Substitutions in a minibinder against a Varibaculum nucleoside triphosphate pyrophosphatase

A methionine on a surface helix, with a phenylalanine, a leucine and several charged side chains nearby, marked the centre of the site on the target, a nucleoside triphosphate pyrophosphatase from Varibaculum. All structures and outcomes described here were computed rather than measured, and real binding may differ.

Target sequence: MTDRLVLASASPARLKVLTQAGIPPLAWPANIDEDAVRAELNTTDPAQVVTALAQAKARHIGQLLTSPDRLHPGDFSQGVKVREELESIPAGERLVVVGCDSMLLLNGKLRGKPHSFERALMQIHELSGASPTLFTGHCALALKRSTTGFTWENEVADHSQATLYFSEITAEESRAYAKTKEPLEVAGGFTIDGLGGAFIESIKGDPHGIIGISLPLVRKLLNELGFFWPNLWKVLPNES

Starting minibinder, 79 residues: SRRRFRFALDSDGRLVAREQNEDGEFVLLKSMTKEEFEDSDILFDIVAQLKDDDDEAVLIFDDHVDDPDVDEFVFTKNQ

Backbone model:
Amino acid sequence: MTDRLVLASASPARLKVLTQAGIPPLAWPANIDEDAVRAELNTTDPAQVVTALAQAKARHIGQLLTSPDRLHPGDFSQGVKVREELESIPAGERLVVVGCDSMLLLNGKLRGKPHSFERALMQIHELSGASPTLFTGHCALALKRSTTGFTWENEVADHSQATLYFSEITAEESRAYAKTKEPLEVAGGFTIDGLGGAFIESIKGDPHGIIGISLPLVRKLLNELGFFWPNLWKVLPNES
Amino acid sequence: SRRRFRFALDSDGRLVAREQNEDGEFVLLKSMTKEEFEDSDILFDIVAQLKDDDDEAVLIFDDHVDDPDVDEFVFTKNQ
């Protein structure tokens, strides 16, 4: 009676959000060329950019699932466990692949992960006293278990957004935060649920979307695909 | 007013800071290792030199991405 969710992301934050919501995902990080995807877009609209990137990630994993000879343990961070779980799905049952991408609209610029101390420090300076908007794209792709693999059924996609209101951040605080390296691999260059949270005075919108994945939006998209959200909740074992 | 600064990594990984002069040329301001930059006040010193609330310091960070939407950072006196 349990549907399965494959998360097309390596994000520890997205894994944590889904797990705390009772839906521990099968993590299968998508290996796509995000710059190439962006270069092919006819738009700079933040919502369309993050949605297109989320779609590319979900579709990448969907393509791997529909090509069973490409399913190897080395293709997953949890390869053996994920492969065993996928092999256990009875024919005719479904799974959903969820892709996500987050980018921060700050001072008219669409910011991803800083990747370096230098960029993170410059971006933290921009955040001080600012009210940026974080956009998170979501794509849900439904697949059905066949006797030999998976078949592609349907896809839905949308975005979430939230505005963050930052306090003033001193020079010393900015250097100290950047030196922790926490902001370097986080879209927007900050966390709300880690060291960065103290610099944020308030949020307008869904805080889970800021962390990395909007639970109300994922629920909506999965309902559109005909999944019943509670069927994704895992029964916790009564053991150690 | 706007003051424009270009930060670029050279082949040795040093951070080279230049400021645009009145003729539009980027003139050397400082060359630093990454460790020197991590302890440097150069960004804060640039902001501290702004005189009016609506003055801006525009920093262009060119680390081989070569995308103006990614490479440009804007600071004001209140930051």

In the starting model, binder residues F7, L43, F61, F73 and F75 surrounded that methionine, target M122, while acidic binder residues paired with target K109, R119, R175 and K179. Each step altered the current lead, the best design up to that point.

The first step was F37N, in the binder's first helix, where the phenylalanine rested against target F117, E118 and L121. The variant's predicted grip on the target was far looser than before. No reliable bound arrangement emerged, plausibly because a small polar amide could not cover this largely nonpolar patch.

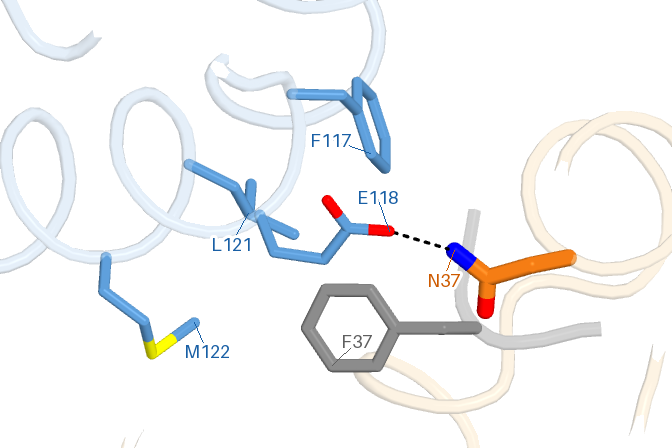
F37N, with the old side chain gray, the new one orange, and target F117, E118, L121 and M122 blue. Here and below, any dashes link polar atoms that lie close in one sampled model; the description keeps to bonds found in a majority of the models.

F37W+D69Y altered the same phenylalanine along with a loop aspartate, which formed a salt bridge with target K109 and a backbone hydrogen bond with R111. Introducing the pair was expected to weaken binding greatly. The complex could not be modelled with confidence. Tryptophan may have been too bulky at position 37, but neither substitution was tested alone.

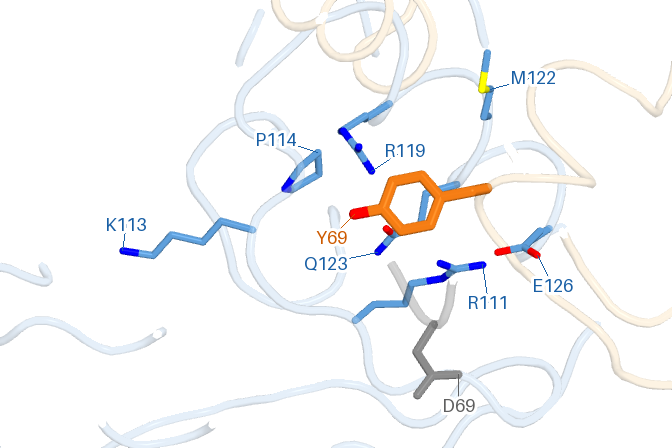
D69Y, with the variant overlaid on the earlier design's pose, among target residues including R111, K113, P114 and R119.

D69E lengthened that aspartate, the partner of target K109 and R111, by one carbon. Computed affinity was essentially unchanged, and the starting design remained the current lead. The glutamate only grazed both residues, and binder F61 lost its backbone hydrogen bond to target R119, suggesting that these interactions contributed little.

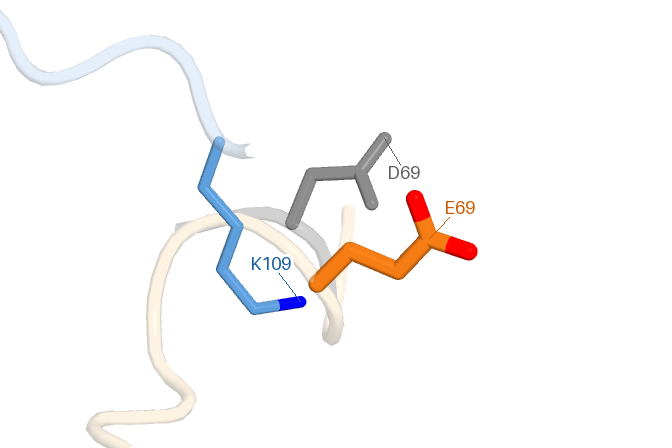
D69E beside target K109.

F61Q replaced a ring on the binder's fourth strand that lay across target E118, R119 and M122, with a backbone hydrogen bond to R119. Carrying it, the design was predicted to bind far more weakly than the current lead. Its position on the target became uncertain. Glutamine probably could not replace the broad nonpolar face that covered the methionine and the carbon stems of its charged neighbours.

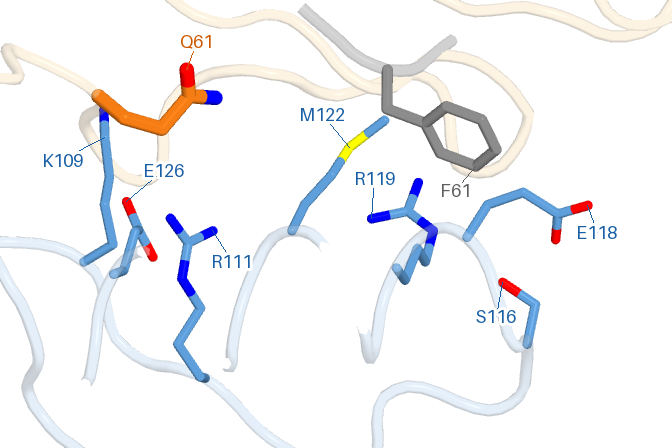
F61Q, overlaid on the earlier design's pose, with target residues including E118, R119 and M122.

D63Q removed the charge from a binder loop residue that formed a salt bridge with target R119. Against the current lead, it was predicted to leave a much poorer binder. No dependable complex was obtained, and the likely inference was that the arginine needed an acidic partner here.

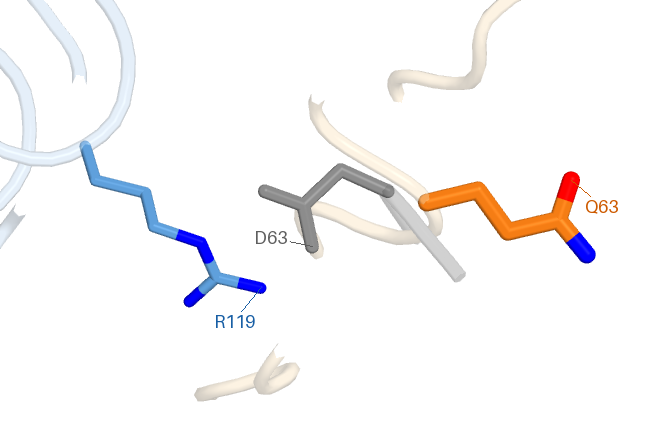
D63Q, overlaid on the earlier design's pose, beside target R119.

V74N changed a residue of the binder's fifth strand that made a backbone hydrogen bond to target E126. The modelled grip was neither appreciably tighter nor looser, and the substitution was not kept. Asparagine preserved that bond and added one to target K109, but binder F44 parted from target H125, and binder F61 lost its bond to target R119. Gains and losses may have cancelled.

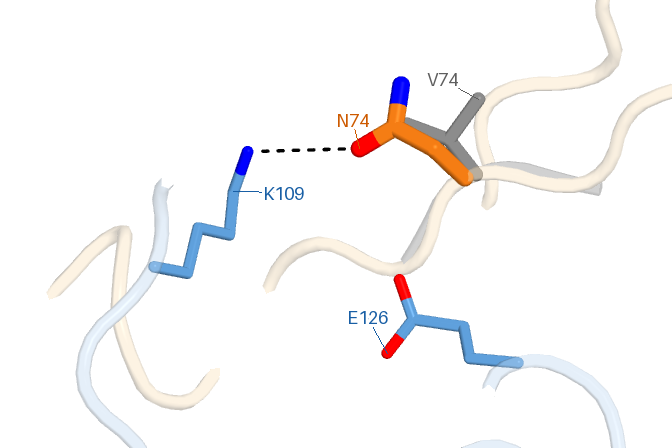
V74N with target K109 and E126.

L43E placed an acid in the binder's second helix, where leucine nestled against target L121 and M122. With this substitution, binding was expected to weaken sharply. The binder could not be placed reliably, probably because burying a carboxylate against nonpolar side chains strips away its water without supplying a partner.

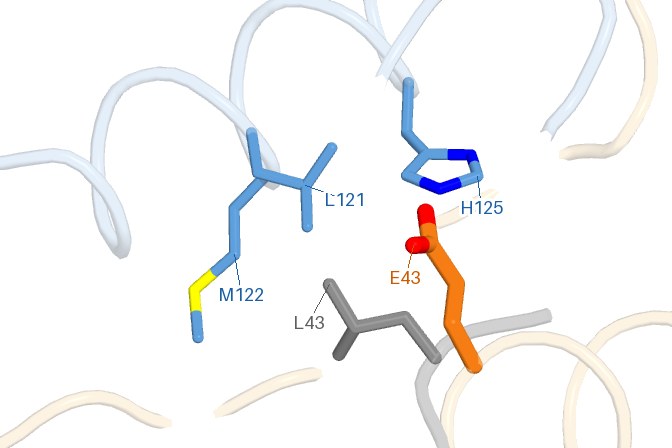
L43E, overlaid on the earlier design's pose, with target L121, M122 and H125.

K34Y replaced a lysine in the binder's first helix that only brushed target E118. The computed result was a gain in affinity, and the variant became the current lead. Tyrosine donated a hydrogen bond to E118, while binder F44 gained contact with target M122 and binder L43 left target L121. The rigid ring may have presented a donor more steadily than the flexible lysine had.

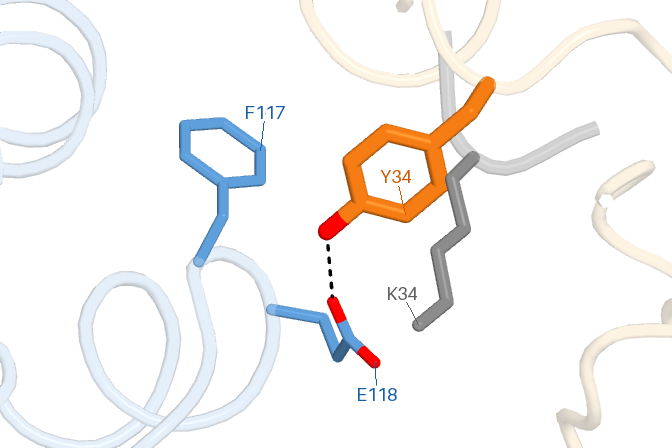
K34Y with target F117 and E118.

L15M changed a residue of the binder's second strand that had no consistent contact with the target. Carrying it, the design was predicted to be a stronger binder, so L15M joined K34Y in the current lead. Methionine just reached target E118, too faint a contact to explain the result.

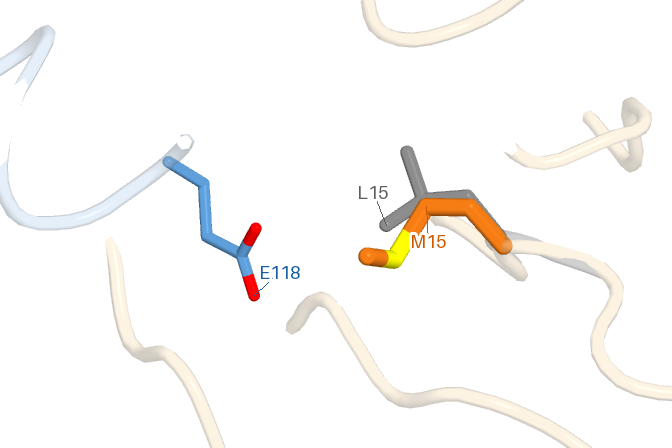
L15M near target E118.

V47L+D69W altered a binder valine at the fringe of target H125 and the loop aspartate, which by then only skimmed target K109. The pair was predicted to make a better binder, and both substitutions entered the current lead. Leucine remained at the fringe of H125, whereas tryptophan settled against target R38, V49, M103 and L110. Binder Y34 and D63 gained packing against target E118, and binder V70 against target R111, which lost its backbone hydrogen bond with binder E72. The surface covered by the indole offered a possible reason, but the effects of the two substitutions could not be separated.

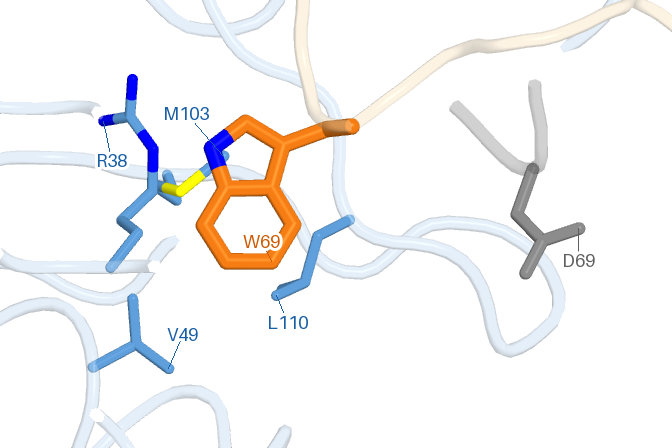
D69W, with the old binder overlaid on the new pose, among target R38, V49, M103 and L110.

F44I shortened a side chain in the binder's second helix that spanned target L121, M122, H125 and A171. The variant's predicted grip was looser than before, and it was set aside. Isoleucine retained only A171, and binder Y34 and D63 also lost packing. Binder L43 and L47 took up contacts with the vacated residues, but apparently could not make up for the ring's reach.

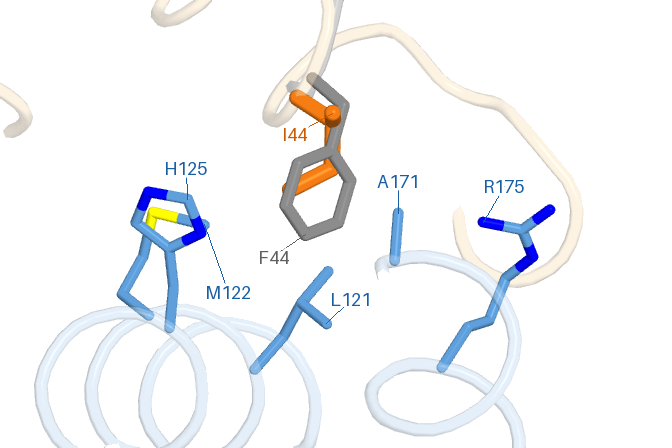
F44I with target L121, M122, H125, A171 and R175.

L43E was then tried in the current lead, where the leucine leaned on target M122. Once it was introduced, binding was expected to weaken greatly. Again no trustworthy complex emerged, suggesting that the intervening substitutions had not offset the cost of burying a charge.

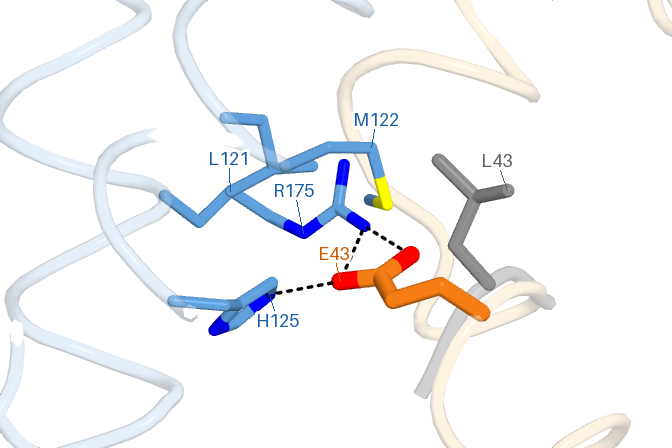
L43E with target L121, M122, H125 and R175.

V16L+W69N changed a binder strand residue with no lasting target contact, together with the tryptophan lying against target R38, V49, M103 and L110. Modelled affinity showed little change, and the current lead was retained. Neither new residue held a contact with the target. Binder Y34, D63 and V65 lost some packing, while binder E72 regained its backbone bond to target R111. Unless V16L compensated, the tryptophan mattered less than its contacts implied, and V47L may have contributed to the earlier gain.

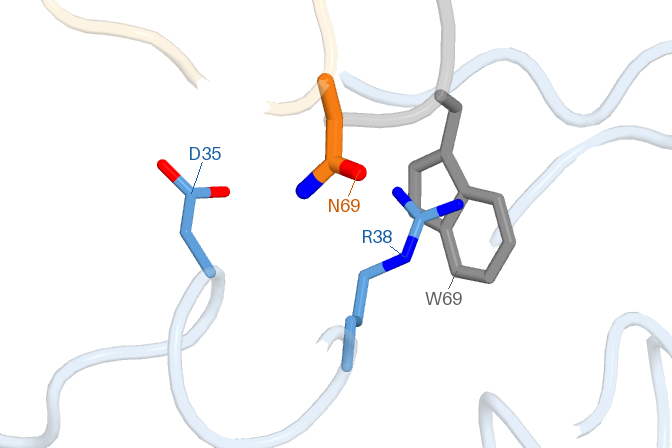
W69N, with the old binder overlaid on the new pose, near target D35 and R38.

D41P replaced an aspartate at the start of the binder's second helix that formed a salt bridge with target R175. With proline there, the design was predicted to bind much like the current lead, and it was not adopted. Proline scarcely met R175, and binder Y34 lost its packing against target E118. The salt bridge seemed dispensable, and proline is often tolerated in the first turn of a helix.

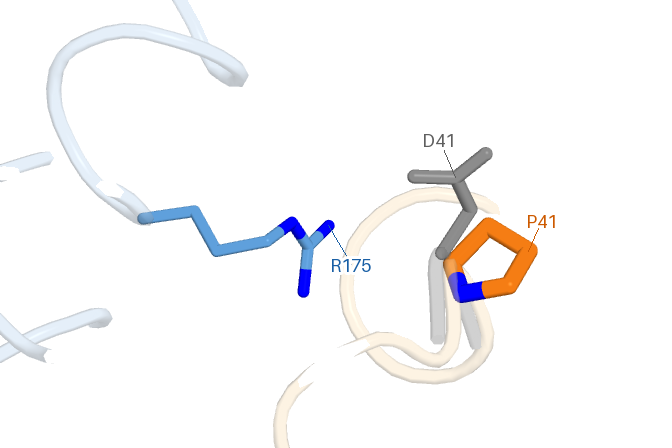
D41P beside target R175.

F37K put a positive charge where the binder's ring lay against target F117 and E118. Compared with the current lead, it was predicted to give a far poorer binder. No convincing bound arrangement was found, despite the opposite charge available on E118. As with asparagine, the loss of a well-fitted nonpolar ring was the likely cause.

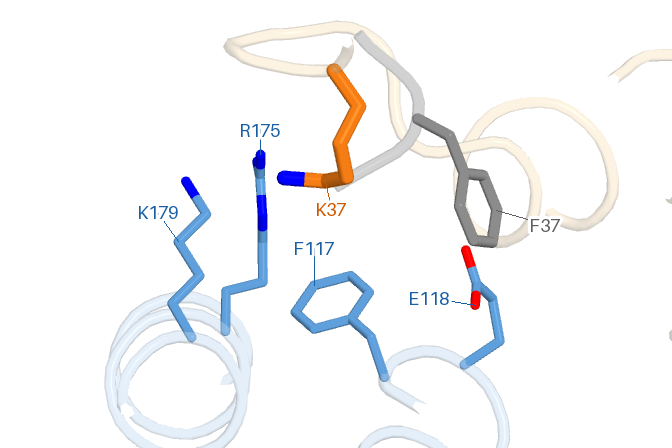
F37K with target F117, E118, R175 and K179.

V70D introduced an acid in place of a binder loop valine that rested on target R111. The expected grip was about the same as before, and the substitution was not carried forward. Aspartate formed a salt bridge with target K109 instead, and binder Y34 lost its packing against target E118. The new ion pair, probably exposed to water, appeared only to balance what was given up.

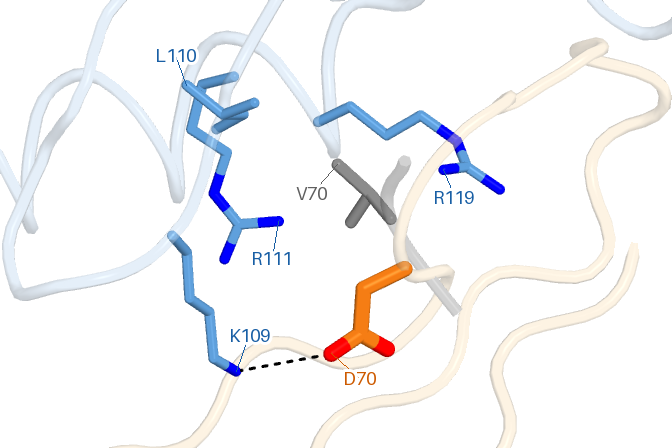
V70D with target K109, L110, R111 and R119.

The best design overall carried L15M+K34Y+V47L+D69W. Its interface was modelled with confidence, and it was predicted to bind far better than the start.

Final sequence: SRRRFRFALDSDGRMVAREQNEDGEFVLLKSMTYEEFEDSDILFDILAQLKDDDDEAVLIFDDHVDDPWVDEFVFTKNQ

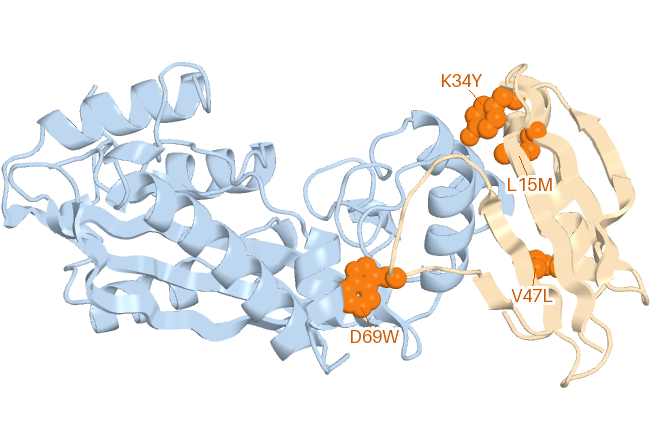
The whole final complex, with the target pale blue, the binder pale orange, and side chains that differ from the start as orange spheres.

Taken together, the predictions favored a nonpolar face over the target helix bearing F117, L121 and M122, built from phenylalanines at binder positions 37, 44 and 61 and leucine at 43. Binder F73 and F75 also covered the methionine but were not varied. Around this core, the predictions favored aspartate at 63 for target R119, tyrosine at 34 for target E118, methionine at 15, and leucine at 47 together with tryptophan at 69. Binder positions 41, 69, 70 and 74 tolerated change, and new polar contacts with target K109 brought no net benefit. The changes to avoid were polar or charged side chains at 37, 43 and 61, a smaller side chain at 44, and loss of the acid at 63.